# Fitting a minibinder to a PspA-associated domain

How can a small helical protein grip a surface that mixes acidic loops, an arginine and hydrophobic side chains? Covering hydrophobic groups is generally favorable, but polar groups need new partners when they lose their water. This is the problem posed by our target, a PspA-associated domain-containing protein from Bacillota.

Target sequence, possibly one domain of the protein: MIIRVLTEGQYRLDGNALAELDAMDDSLLDAVGAGDEQQFAERLRQVVELVQTRGKRIPDDELVESDLVIPAPDTTLEEARELFAGYPRNLR

Starting minibinder, 63 residues: SRRAVRELVRAYNEVLEEAKRTGDRRLFVRLYEMINKSEVTKENPALYVVLEKAVVQAAKAAQ

A model of the two together, with the target as the first chain:
Amino acid sequence: MIIRVLTEGQYRLDGNALAELDAMDDSLLDAVGAGDEQQFAERLRQVVELVQTRGKRIPDDELVESDLVIPAPDTTLEEARELFAGYPRNLR
Amino acid sequence: SRRAVRELVRAYNEVLEEAKRTGDRRLFVRLYEMINKSEVTKENPALYVVLEKAVVQAAKAAQ
Repeated sequence: MIIRVLTEGQYRLDGNALAELDAMDDSLLDAVGAGDEQQFAERLRQVVELVQTRGKRIPDDELVESDLVIPAPDTTLEEARELFAGYPRNLR
Repeated sequence: SRRAVRELVRAYNEVLEEAKRTGDRRLFVRLYEMINKSEVTKENPALYVVLEKAVVQAAKAAQ
């Protein structure tokens, strides 16, 4: 699975790491729904850390389409709420 | 901002037209870098997804 972390890079993620990411994606959406700014920031940080440490970075000159696009690590809850009106539809 | 979005899309499309006309892979890579480093796409992930798909598909068609 090919994952873009905005401003950070593009990564290939497979196996157990991908299953962990899928569970975290639900937790991230829950944080947005709850309106908990601190919970959102922590969950987003955890998602980005998982992708960057467990993924294999794709070179910046390799042109491949992303299967999933994750917001930049410094994205605020307010920014994410505007994005989630389109985010699940655009990525799924 | 509306102006920043229009300026990015205009600059992007100008380079994309040249990339399609020439088939020059370096122009496709330049397009990819343009959207990966833009504050506009950082603030508009949906726009990023559209532009990424366009450059990747155009690069494949030029092969």

Every structure and binding effect described here is computed, not measured. Each step mutates the reference, meaning the best design so far. Residues belong to the binder unless marked as the target's.

## Step 1: A46T

A46, in helix 4, has no steady contact with the target. Would dropping A46T mean missing a better binder?

No, predicted binding is about the same, so the starting design remains the reference. T46 rests against target Y87, apparently to little effect.

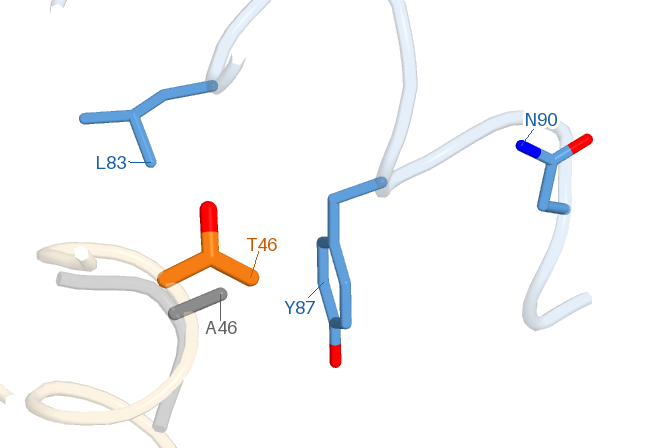
A46T with target L83, Y87 and N90; in close-ups the old side chain is gray, the new one orange and target residues blue. In every panel, a dashed line is a polar contact in that particular model; the text counts only contacts that most of the models share.

## Step 2: E52K and A59L

In helix 4, E52 forms a salt bridge with target R4, hydrogen-bonds to target S66 and lies against target E65. A59 grazes target L63. Is binding enhanced by E52K with A59L?

No, predicted binding is greatly diminished, and no reliable bound arrangement emerges. Lysine cannot replace the salt bridge, a plausible cause, though A59L may contribute.

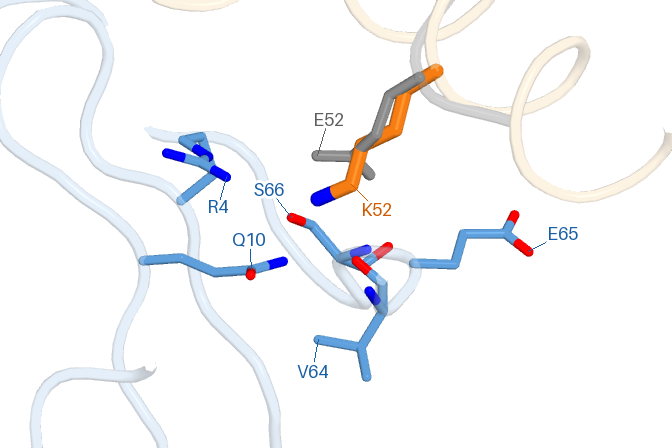
E52K overlaid on the reference pose, with target R4, E65 and S66.

## Step 3: K42W

K42, in helix 3, touches target T7 and A72 and forms a salt bridge with target D74. Is K42W worth pursuing?

No, it is predicted to bind worse. W42 keeps only the contact with target T7, suggesting that a large neutral ring cannot make up for the lost charge pair and packing.

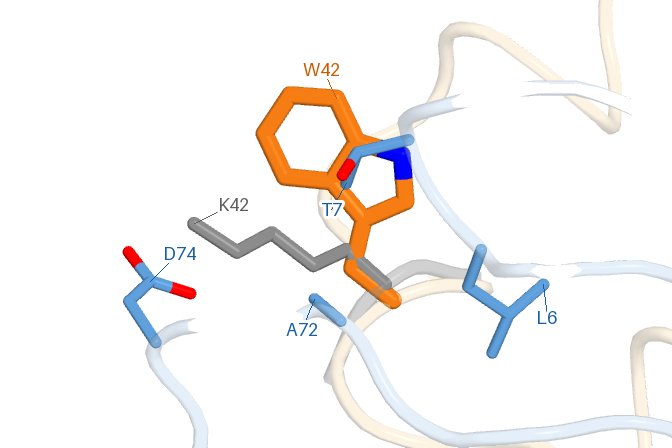
K42W with target T7, A72 and D74.

## Step 4: A46V and E52R

A46 has no steady partner, while E52 bonds with target R4 and S66. What happens to binding with A46V and E52R?

It is predicted to fall sharply, and the binder's placement becomes uncertain. Arginine at 52 may repel target R4, although its effect cannot be separated from that of A46V.

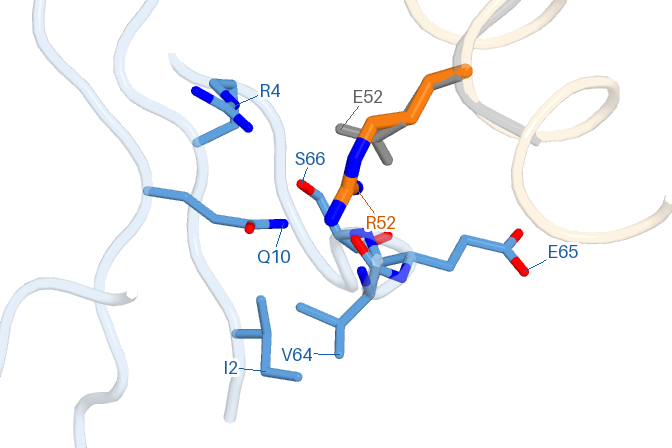
E52R overlaid on the reference pose, with target R4, E65 and S66.

## Step 5: E52D

E52 offers its carboxylate to target R4 and S66, and aspartate carries the same group on a chain one carbon shorter. Would skipping E52D mean missing a better binder?

No, predicted binding declines steeply, with no dependable model of the complex. Negative charge alone seems insufficient here: glutamate's reach probably matters too.

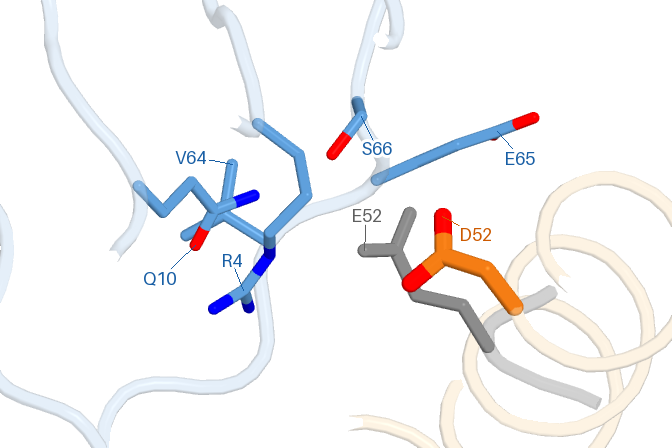
E52D with target R4, E65 and S66.

## Step 6: P45Y and E52Y

P45, in helix 4, sits against target L6 and L83, and E52 pairs with target R4. Do P45Y and E52Y enhance binding?

No, computed binding is far weaker, and the new contacts cannot be trusted. Tyrosine removes the charge at 52, and either ring might crowd the interface.

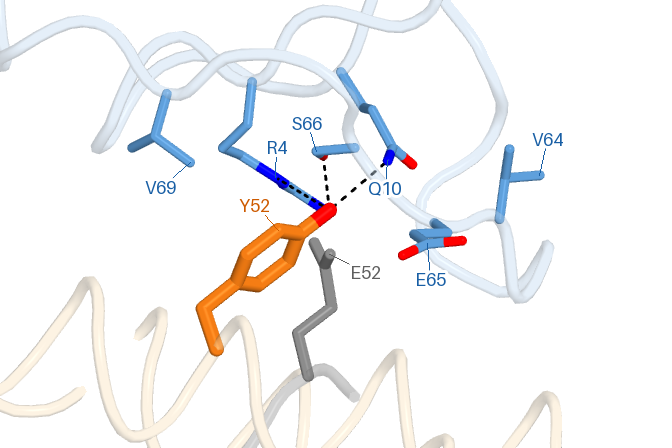
E52Y with target R4, S66 and V69.

## Step 7: R6E

R6, in helix 1, makes no lasting contact with the target. Is R6E worth pursuing?

Yes, it is predicted to bind better, and this variant becomes the reference. E6 has no steady target partner either, so the contacts do not explain the gain.

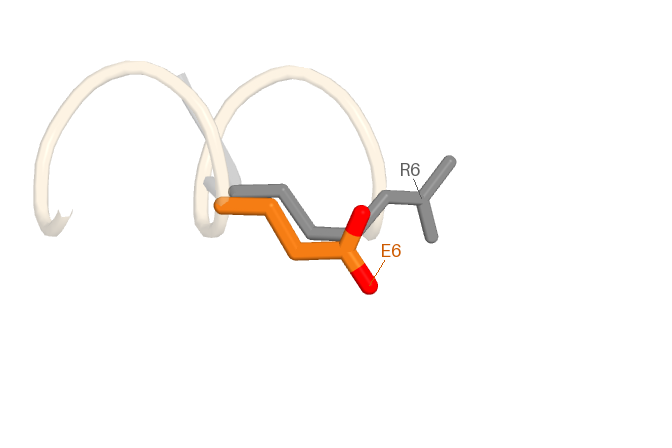
R6E, with no target residue near enough to draw.

## Step 8: V49A

In the new reference, V49 of helix 4 touches target V69 and N90. What happens to binding with V49A?

It is expected to go down. A49 scarcely reaches target V69, so lost hydrophobic packing is a likely cause. Among other shifts, K42 loses its salt bridge and E43 approaches the like-charged target E79.

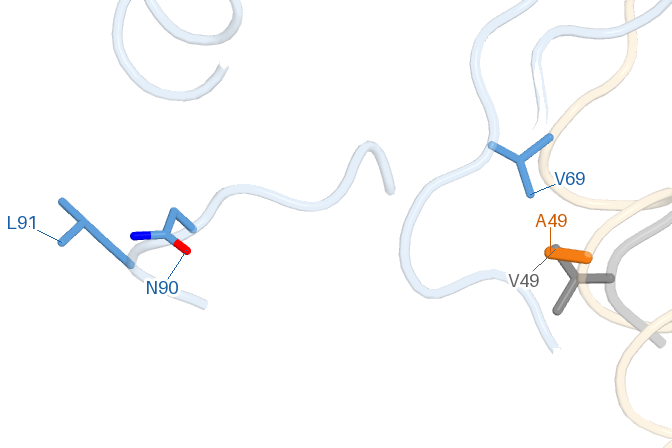
V49A with target V69, N90 and L91.

## Step 9: Y32H and Y48W

Y32, in helix 2, hydrogen-bonds to the target's R4, Q10 and V64 backbone and touches its D60 and L63. Y48, in helix 4, hydrogen-bonds to target R4 and lies against target L6 and V69. Is binding enhanced by Y32H with Y48W?

No, it is greatly diminished in the prediction. H32 still bonds to target R4 but trades its other hydrogen bonds for the target's D60 backbone. W48 loses its hydrogen bond and its contact with target V69, and packing thins at V49, E52 and K53. Either mutation could be unsettling the fit.

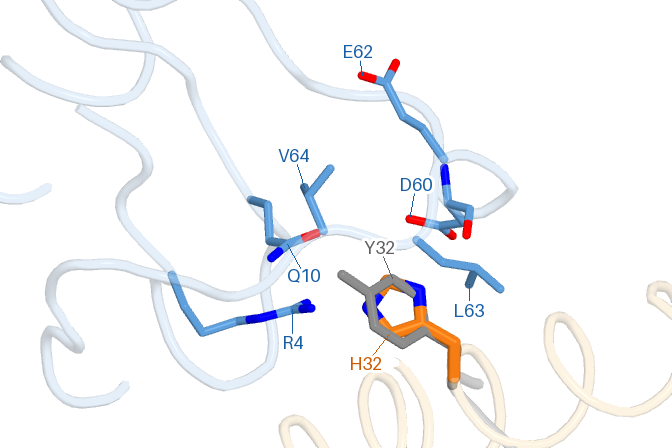
Y32H with target R4, Q10, D60 and L63.

## Step 10: V29I

V29, in helix 2, rests against target D61. Does V29I, which adds a carbon, enhance binding?

Yes, predicted binding improves, and V29I joins R6E in the reference. I29 only brushes target D61 in this model, leaving the reason unclear.

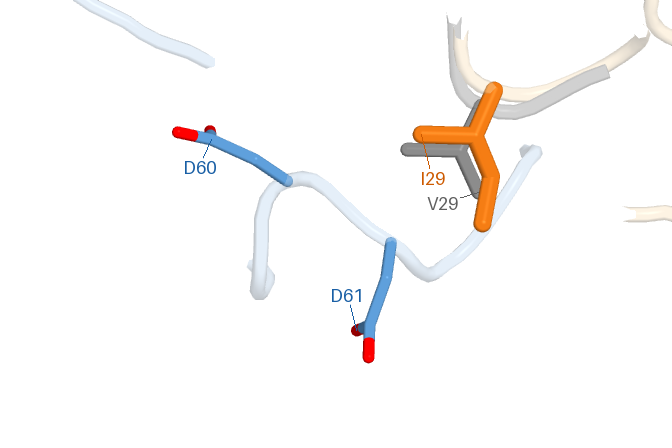
V29I with target D60 and D61.

## Step 11: L31A and E43A

L31, in helix 2, has no steady target contact, and E43, in helix 3, grazes target L83. Is L31A with E43A worth pursuing?

Yes, modelled binding is better, and both mutations enter the reference. The alanines gain no contacts, and Y32 loses its bond to the target's V64 backbone. Removing a negative charge near an acidic target might help, but neither mutation is tested alone.

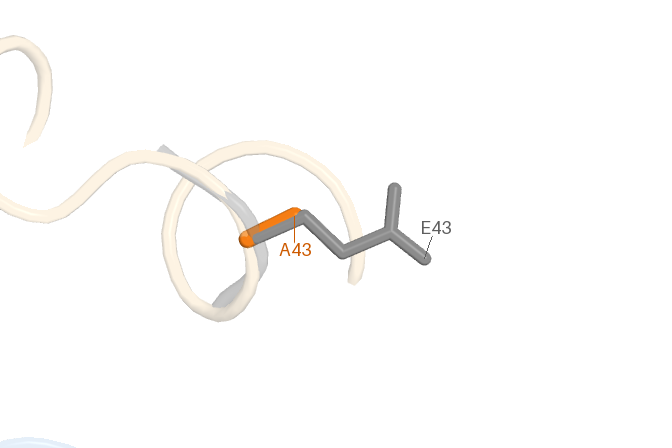
E43A, with no target residue near enough to draw.

## Step 12: Y32W and A43E

Y32 now hydrogen-bonds to target R4 and Q10 and touches target L63, while A43 grazes target L83. What happens with Y32W and the reversion A43E?

Predicted binding goes down. W32 stays against target L63 but bonds to the target's D60 backbone instead, and E52 loses its salt bridge. Disruption around target R4 may be responsible, as may the restored charge at 43.

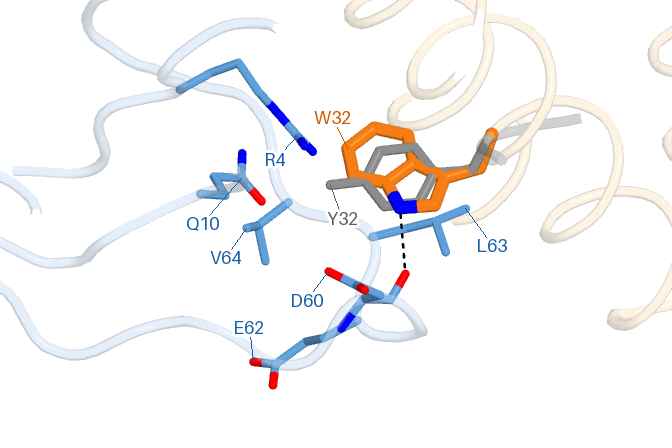
Y32W with target R4, Q10, D60 and L63.

## Step 13: E52R and V56W

E52 pairs with target R4, and V56, a turn further along helix 4, lies against target L63, V64 and E65. Would dropping E52R with V56W cost us a better binder?

No, predicted binding is far worse, with no convincing placement. This echoes the earlier charge reversals at 52, and tryptophan may add crowding.

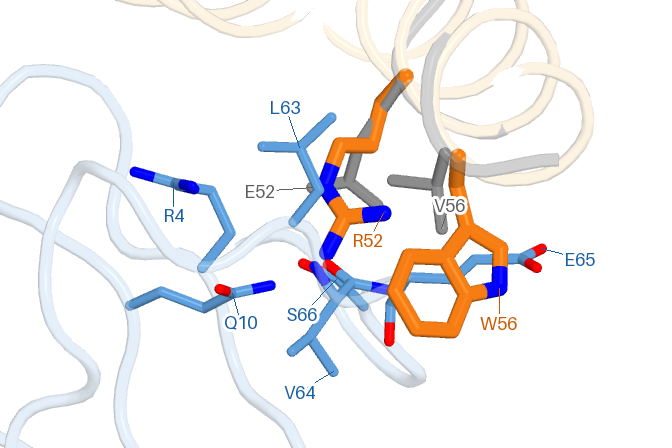
E52R and V56W overlaid on the reference pose, with target R4, L63, E65 and S66.

## Step 14: Y48E and K53H

Y48 contacts target R4, L6 and V69, while K53, in helix 4, leans on target E65. Is binding enhanced by Y48E with K53H?

No, computed binding is diminished. E48 gains a salt bridge with target R4 and H53 a hydrogen bond to target E65, but positions 48 and 49 both lose their packing against target V69. The new polar bonds may not repay that loss.

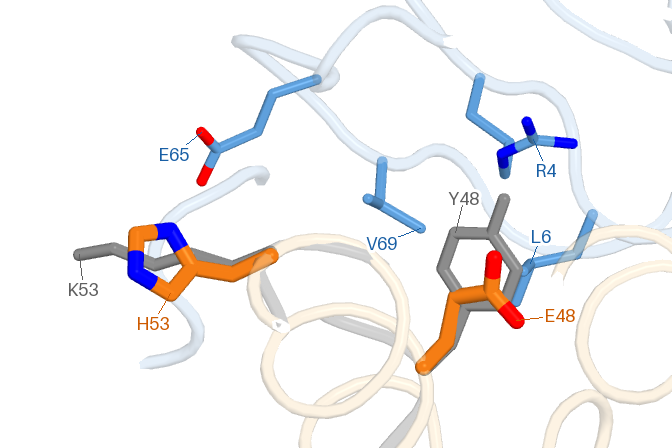
Y48E and K53H with target R4, L6, E65 and V69.

## Step 15: Y32L

Y32 combines packing against target L63 with hydrogen bonds to target R4 and Q10. Is Y32L worth pursuing?

No, it is predicted to bind worse. Leucine keeps the packing but cannot make those bonds. Since R25, F28 and N36 gain contacts without rescuing it, the tyrosine hydroxyl probably matters.

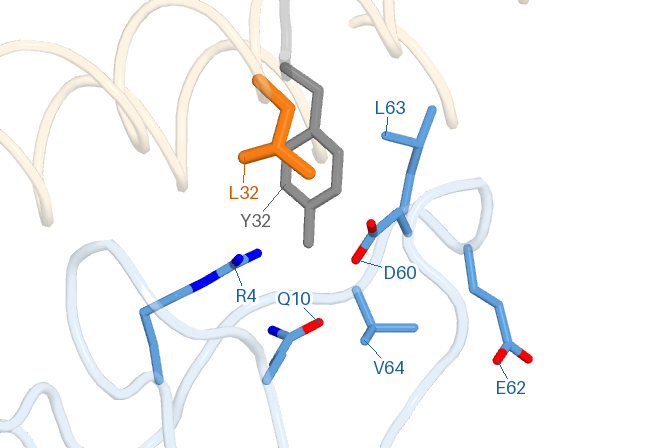
Y32L with target R4, Q10 and L63.

## Step 16: P45M and E52W

P45 meets target L6 and L83, and E52 bonds with target R4 and S66. What happens with P45M and E52W?

Predicted binding drops steeply, leaving no trustworthy contacts to inspect. Losing glutamate is again the likely cause, though P45M is not tested separately.

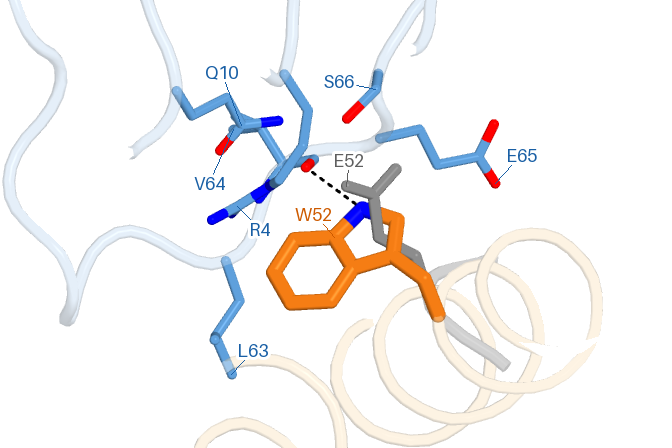
E52W with target R4, E65 and S66.

## Step 17: R25Y and K53Y

R25, in helix 2, hydrogen-bonds to the target's D61 backbone, and K53 touches target E65. Would passing over R25Y with K53Y mean missing a better binder?

No, modelled binding declines. Y25 merely brushes target D61 and L63, while Y53 stays against target E65. The lost hydrogen bond, or less positive charge beside this acidic loop, could explain it.

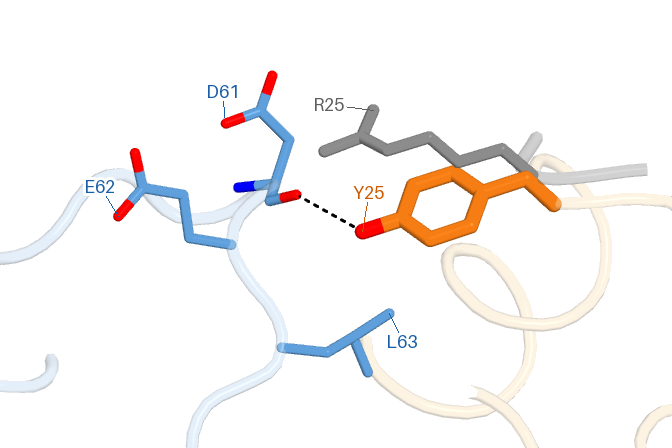
R25Y with target D61, E62 and L63.

## Step 18: N36Q and Y48M

N36, in helix 2, grazes target R4. Y48 hydrogen-bonds to that arginine and touches target L6 and V69. Do N36Q and Y48M enhance binding?

No, predicted binding weakens. Both new side chains lie against target R4, but M48 lacks the hydrogen bond, and neither it nor V49 packs against target V69. Every variant replacing Y48 shares that packing loss, which suggests a cause without isolating it.

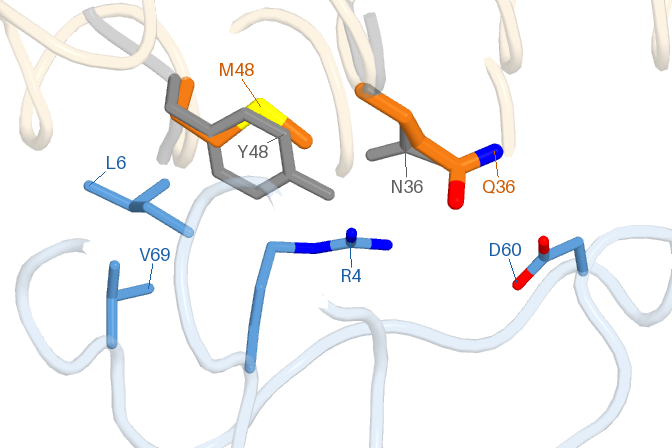
Y48M and N36Q with target R4, L6 and V69.

## What this target wants from a binder

The best design is the reference from step 11, carrying R6E, V29I, L31A and E43A. It is predicted to bind far better than the start, with a confidently modelled interface.

Final sequence: SRRAVEELVRAYNEVLEEAKRTGDRRLFIRAYEMINKSEVTKANPALYVVLEKAVVQAAKAAQ

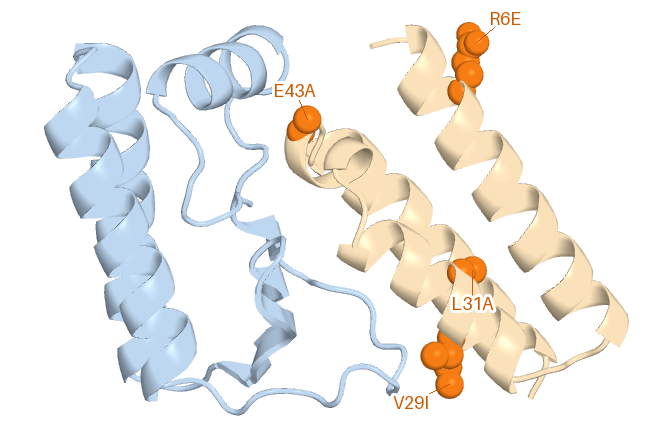
The final complex, with the target pale blue, the binder pale orange and side chains that differ from the start as orange spheres.

The predictions favor surrounding target R4 with glutamate at 52 and tyrosines at 32 and 48. Each does additional work: E52 bonds to target S66, Y32 bonds to target Q10, and Y48 covers target L6 and V69.

Around them, the favored design has compact nonpolar side chains: P45 against target L6 and L83, V49 against target V69, and V56 against target L63 to E65. Basic residues meet the acidic loops, with K42 at target D74, R25 at the target's D61 backbone and K53 at target E65. Of these, only V49 and K42 are tested individually.

The predictions disfavor replacing E52, even with aspartate, as well as swapping either tyrosine, shrinking V49 or giving up the K42 salt bridge. They favor preserving this interface and making changes at its edge, where I29 meets target D61, or outside it.